Engineer: The target is a PIN domain-containing protein from Bacillaceae: MDVRKIRGLYKKRAVVDNNVLNDFYELGRMDLLTRVFGRVCVPESILLNETPGDIQKALRQIDYETVSLHTEEGYGLMYQLLTEWTGLSEYDAELIAIAGQDMILCSSNEKRIMNACESYGIEYTGTLGILCCAYEHQLIGREEFKGLIDRLFSDECSCHLHPRLKNQIDKQYHLQDV

The starting minibinder is: MTPDEKLLRFLQRVLRRALREVRAARAAGFRDPALVEDAEEYTAIYLGFLGKYLGDLTPASQREIMRETAQLN

In silico complex, binder last:
Amino acid sequence: MDVRKIRGLYKKRAVVDNNVLNDFYELGRMDLLTRVFGRVCVPESILLNETPGDIQKALRQIDYETVSLHTEEGYGLMYQLLTEWTGLSEYDAELIAIAGQDMILCSSNEKRIMNACESYGIEYTGTLGILCCAYEHQLIGREEFKGLIDRLFSDECSCHLHPRLKNQIDKQYHLQDV
Amino acid sequence: MTPDEKLLRFLQRVLRRALREVRAARAAGFRDPALVEDAEEYTAIYLGFLGKYLGDLTPASQREIMRETAQLN
């Protein structure tokens, strides 16, 4: 992963998809979201329609903000996204349109979202990038970082990240030596 | 579902929620001008997109969308 990009996530405003919320909930480290980012934002529609009650309860224990589109221009961009990327859900298109207001978009393993973000110049990261950022900024130590990476790729977490990503991170940070 | 339908139904959900918040506050004896302004803003946004894209839908979808719109109040 690009270390400069990863380090640059620190203290930025981020809008977070349900799958990233779920990952940090399962890791028991929702606190890392607010330690990495200067502002954690969750779309109101995702929170109310997609986020399970247990995760909503865990969110109340961190400093986060709900966000939504409020303008005709914002929904115009959402419409444009829906027409240009026919595989996007309306929640995905809303998420991208919100992120276009100078936020980092946080979503894991969503190729269609990643491609749209690249096309619009929107910064994109997932759970793995956030964990790497936490490690790069010494919010977590090496042994804890290895443990979180191992758990993220284990059966303890419901994400299904490609094993190639684990190999890349293990190599990049020399986690085989831990 | 087409992009037009996806957007219109998404906006219906947003507007319906905003209207419910206004009604719930009033039922509790609470007046919040910001809730009313929010609901009015989403009403204007929804009606604008409705007027622009309704005609692009199938006749069956047009009928469903208009029925649902009448029920928002």

Analyst: None of these binders has been made or tested, so all structures and binding effects are predictions.

Engineer: How would you describe the impact of binder mutations D4->E, Y46->F and Y53->V?

Analyst: Strongly negative, by prediction. Binder D4 hydrogen-bonds and packs with target Y79, whereas the longer E4 does neither. Binder V53 still reaches that tyrosine, and position 46 stays off the target. The second helix also loses contact with target L69, T71 and E72, so the damage may be distributed.

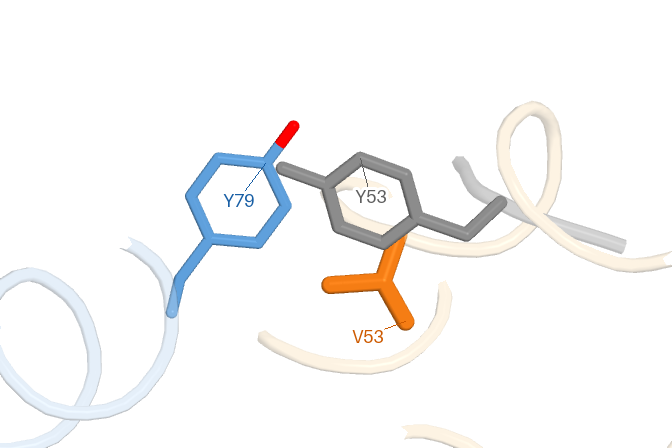
Y53->V beside target Y79, with the old side chain gray, the new one orange and target residues blue. The close-ups each come from a single predicted structure, whose polar contacts are dashed; the text counts only contacts that most of the models share.

Engineer: Would L7->W, L11->I and Y42->L strengthen the grip?

Analyst: No, the predicted grip is far weaker. The original side chains cover target Y75, M78 and Y79. Tryptophan may be too bulky there, but the candidate cannot be placed reliably enough to tell.

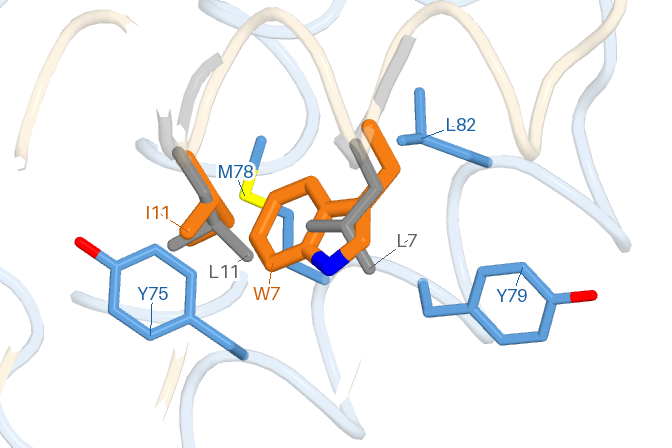
L7->W and L11->I overlaid on the earlier pose, near target Y75, M78 and Y79.

Engineer: Explain briefly how K6->R, L7->F, F10->I and E21->D change binding.

Analyst: They erode predicted binding. Binder F10 nestles among target S45, Y75, M78, E90, Y91 and E94, while I10 reaches only E90. Binder R6 also lets go of target L82. These losses seem to outweigh F7 gaining target Y75 and D21 avoiding the like charge of target E44.

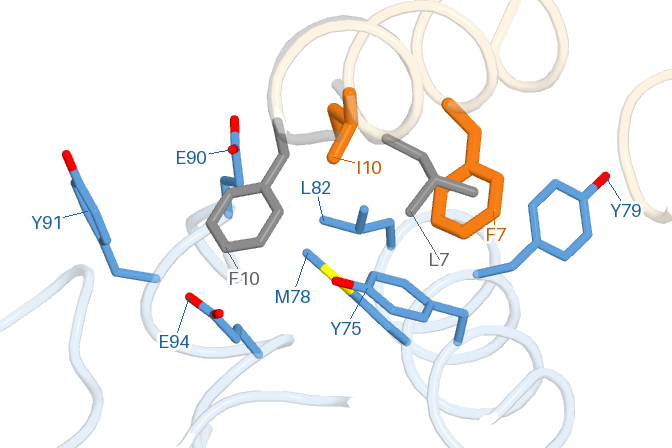
F10->I and L7->F among target Y75, M78, Y79 and E90.

Engineer: I'm worried P3->A, R13->H and E41->L might wreck binding. Should I be?

Analyst: No, they are predicted to enhance it, and this candidate becomes the template. Binder L41 rests against target H70, which glutamate only grazed, and A3 keeps proline's contacts with target L82 and T83. Binder H13 gives up the salt bridge to target E90. Leucine's nonpolar packing may compensate, though its effect isn't isolated.

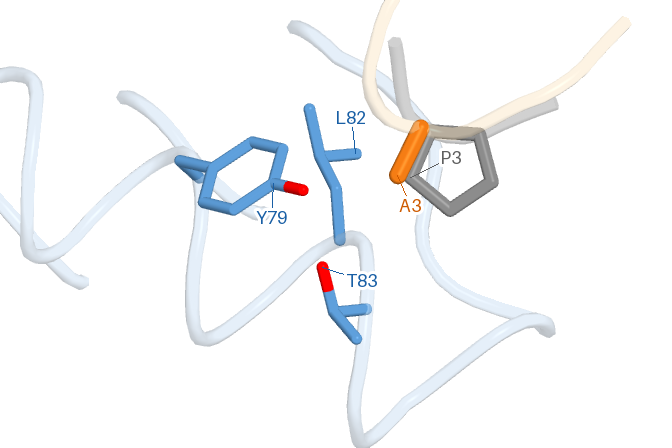
P3->A beside target Y79, L82 and T83.

Engineer: Is the version with K6->H, F10->K and I45->T a better binder than this template?

Analyst: No, it's predicted to be far poorer, with no dependable pose. Lysine puts a charge where the binder's ring meets a partly hydrophobic pocket. Threonine also offers less nonpolar surface to target T71 and Y75. Either could contribute.

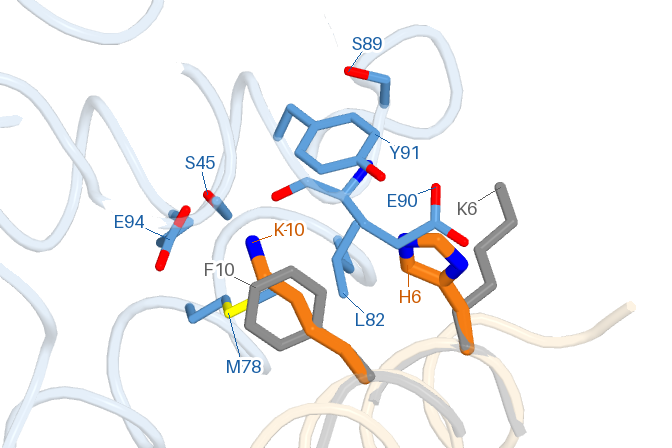
F10->K and K6->H overlaid on the earlier pose, near target M78, L82, E90 and Y91.

Engineer: What is the impact of A3->M, D4->W and L7->Y?

Analyst: Very negative, according to the prediction. These binder positions leave target Y79, L82 and T83 as the binder adopts a different pose. Its Y7 now hydrogen-bonds to target E94 and the L69 backbone, apparently a poor trade for the original fit.

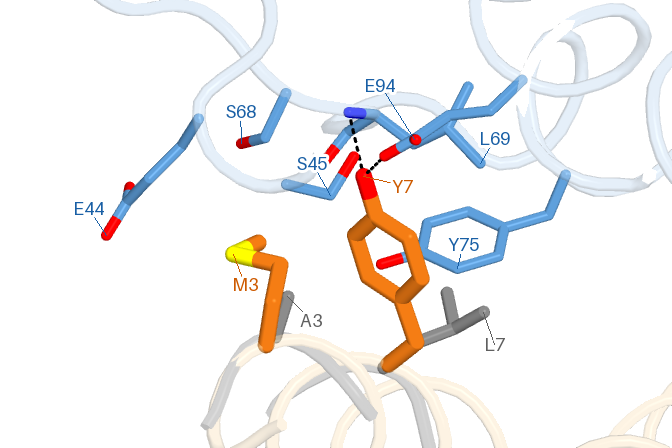
L7->Y and A3->M near target S68, L69, Y75 and E94, with the old binder overlaid on the new pose.

Engineer: Would L41->A, Y46->F and A70->G tighten the grip?

Analyst: No, predicted binding stays roughly level, so the template stands. Binder A41 cannot reach target H70, and the other mutated positions make no lasting contact. The pose shifts, and a new salt bridge from binder R9 to target E90 may offset the losses.

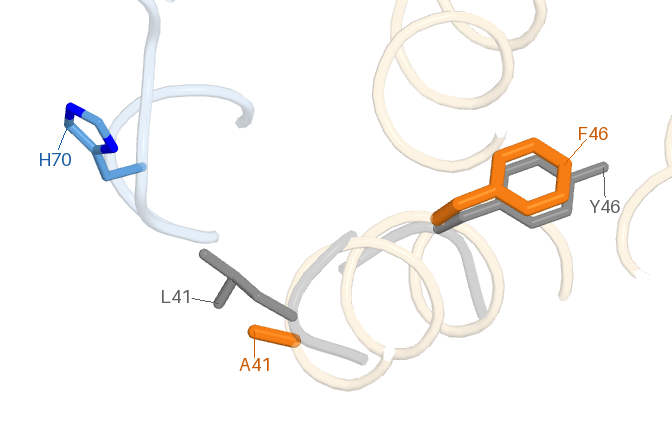
L41->A and Y46->F, shown with target H70.

Engineer: What do A3->P, H13->R, G51->A and Y53->A do?

Analyst: They sharply erode predicted binding. Binder R13 forms salt bridges with target E90 and E94, but in the shifted pose P3 leaves target L82 and T83, and binder D4 leaves target Y79. Binder A53 still touches Y79, though losing the aromatic ring may be costly.

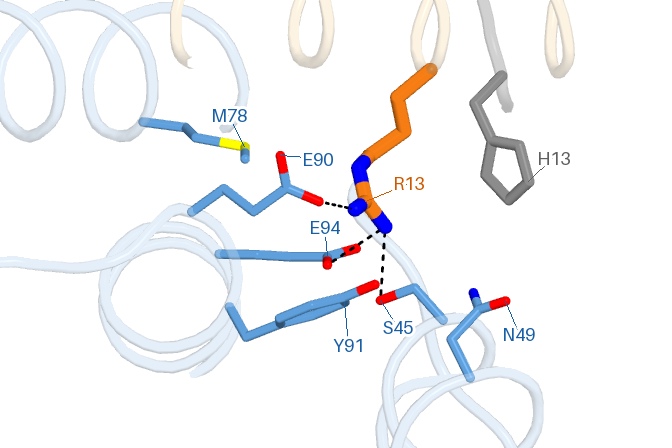
H13->R among target S45, E90 and E94.

Engineer: Should I worry about F10->D, L11->M and Y42->W?

Analyst: Yes, binding is predicted to worsen greatly, and the pose is uncertain. Aspartate removes the binder's ring and would put negative charge near target E90 and E94. That is a plausible cause, though the other mutations both alter side chains lying against target Y75.

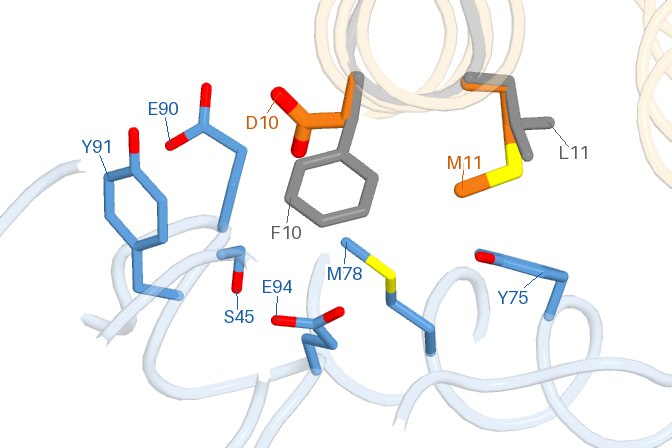
F10->D and L11->M overlaid on the earlier pose, near target Y75, E90 and E94.

Engineer: Does the candidate with A44->R, F49->D and K52->R beat the template?

Analyst: No, it's modelled as much poorer. Binder F49 lies across target E72, Y75 and G76, whereas aspartate merely brushes Y75, and the pose shifts. A salt bridge from binder R52 to target E72 apparently cannot replace that broad packing. Binder R44 stays clear of the target.

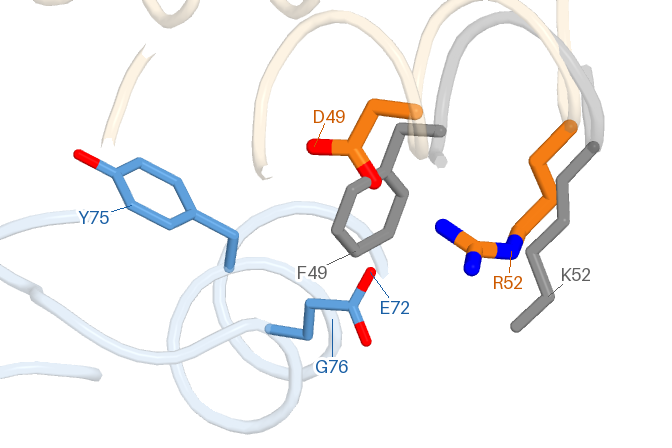
F49->D and K52->R beside target E72, Y75 and G76.

Engineer: How would you rate the impact of F10->H, H13->T and Y42->M?

Analyst: Negative, as predicted here. Binder H10 keeps target M78 and hydrogen-bonds to E94, but loses the rest of phenylalanine's packing, suggesting that a smaller, polar ring fits less well. Binder M42 retains target Y75 without the bond to L69, and T13 makes no stable contact.

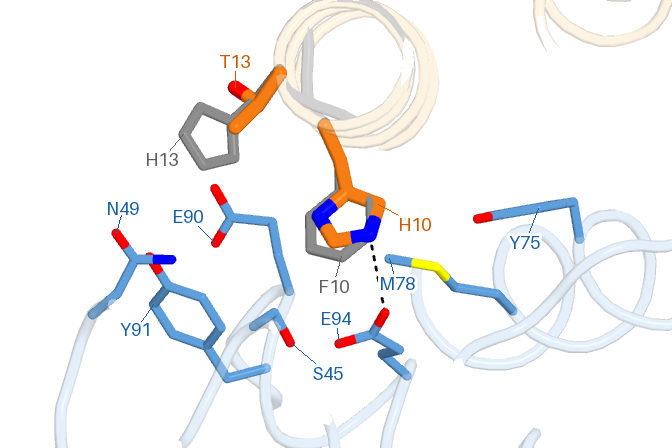
F10->H and H13->T near target N49, M78 and E94.

Engineer: Would L8->Y, L35->A, Y42->N and Y46->F strengthen the grip?

Analyst: Yes, they strengthen predicted binding, and all are carried into the new template. Their own contacts don't explain it: binder N42 loses the bond to the target L69 backbone and only skims Y75, while the others stay off the target. The benefit may come from a shifted pose, in which binder K6 hydrogen-bonds to the target L82 backbone and binder R9 pairs with target E90, although binder D4 releases target Y79.

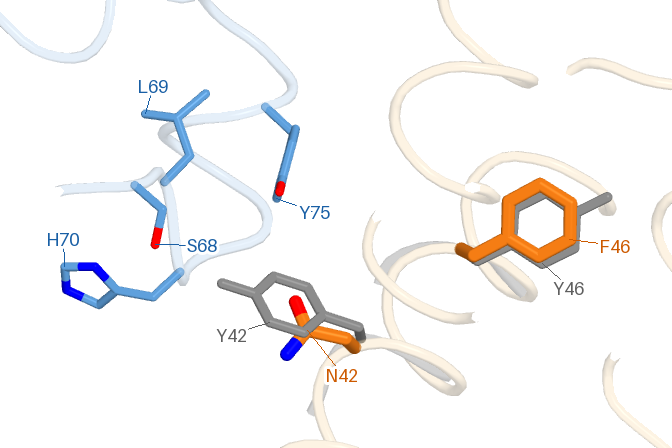
Y42->N and Y46->F, shown with target S68, L69, H70 and Y75.

Engineer: Explain how M1->D, L7->W and I45->H change binding.

Analyst: They severely erode predicted binding and leave no trustworthy pose. In the template, binder L7 meets target Y79, and binder I45 meets target T71 and Y75. Bulky tryptophan and polar histidine may both fit badly against that helix.

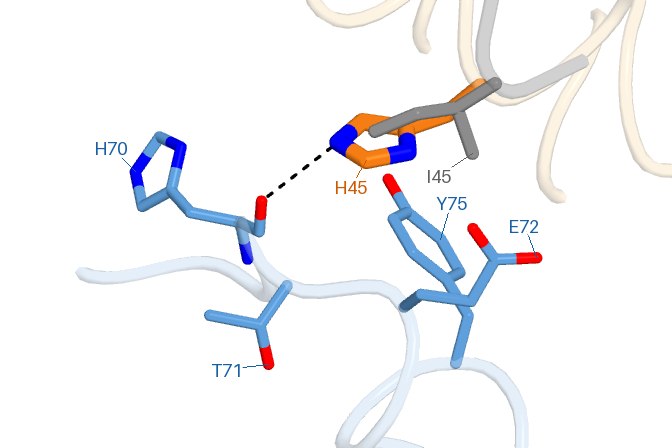
I45->H beside target H70, T71, E72 and Y75.

Engineer: Could A3->P, H13->R, A35->L and N42->Y hurt binding?

Analyst: Yes, it is predicted to worsen. In this template, binder H13 sits among target M78, E90, Y91 and E94, hydrogen-bonding to E94. Arginine makes salt bridges to both glutamates but packs only against M78, and binder K6 loses target L82. Those losses seem to outweigh binder Y42 regaining its bond to target L69.

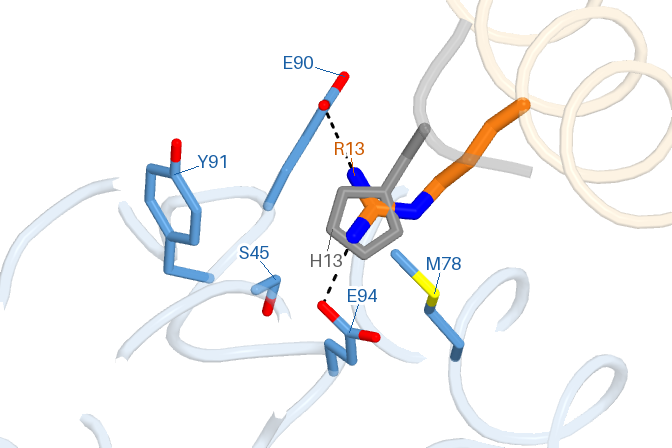
H13->R among target M78, E90, Y91 and E94.

Engineer: Is the version with A24->P, L41->A, N42->Y and Q62->R better than the template?

Analyst: No, they're predicted to be on par, and the template stays. Binder Y42 gains target H70 and the L69 backbone bond, but binder R17 loses its own bond to that backbone, perhaps an even exchange. The other new side chains don't engage the target.

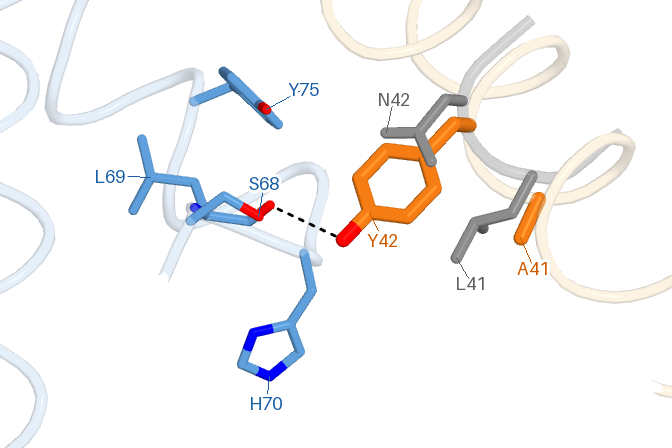
N42->Y and L41->A near target S68, L69, H70 and Y75.

Engineer: What impact do F10->Y, V14->L and I45->M have?

Analyst: A strongly negative one is predicted. Binder Y10 hydrogen-bonds to target E94 but leaves Y75 and Y79. Binder L14 keeps target Y75, while M45 loses it. The added hydroxyl may encourage the shifted pose, which also separates binder H13 from target M78.

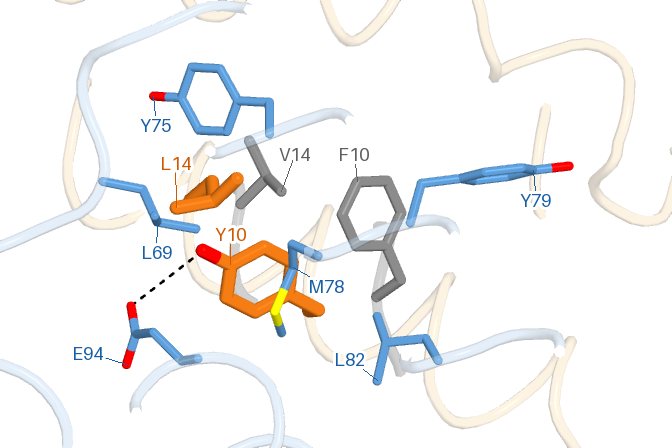
F10->Y and V14->L among target Y75, M78, Y79 and E94.

Engineer: Which design comes out best overall?

Analyst: The one carrying P3->A, L8->Y, R13->H, L35->A, E41->L, Y42->N and Y46->F, predicted to bind far better than the start: MTADEKLYRFLQHVLRRALREVRAARAAGFRDPAAVEDAELNTAIFLGFLGKYLGDLTPASQREIMRETAQLN

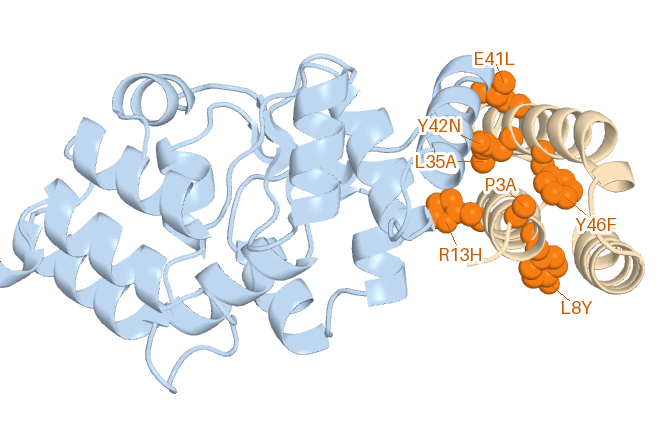
The final complex, with the target pale blue, the binder pale orange and side chains that differ from the start as orange spheres.

Engineer: What does this target want from a binder?

Analyst: The predictions favor hydrophobic cover for the target helix bearing Y75, M78 and Y79. The binder supplies aromatic F10, F49 and Y53, alongside aliphatic L7, V14 and I45.

Around that patch, they favor a compact histidine at binder position 13, bonded to target E94, and positive side chains. Binder K6 reaches the target L82 backbone, R9 pairs with target E90, and R17 and R20 pair with target E44. Tyrosine at binder position 42 is dispensable.

They disfavor candidates that replace binder F10 or I45, put aromatic bulk at position 7, or remove the rings at 49 and 53, although these mutations always come with others. Avoid trading close packing for an extra salt bridge or hydrogen bond.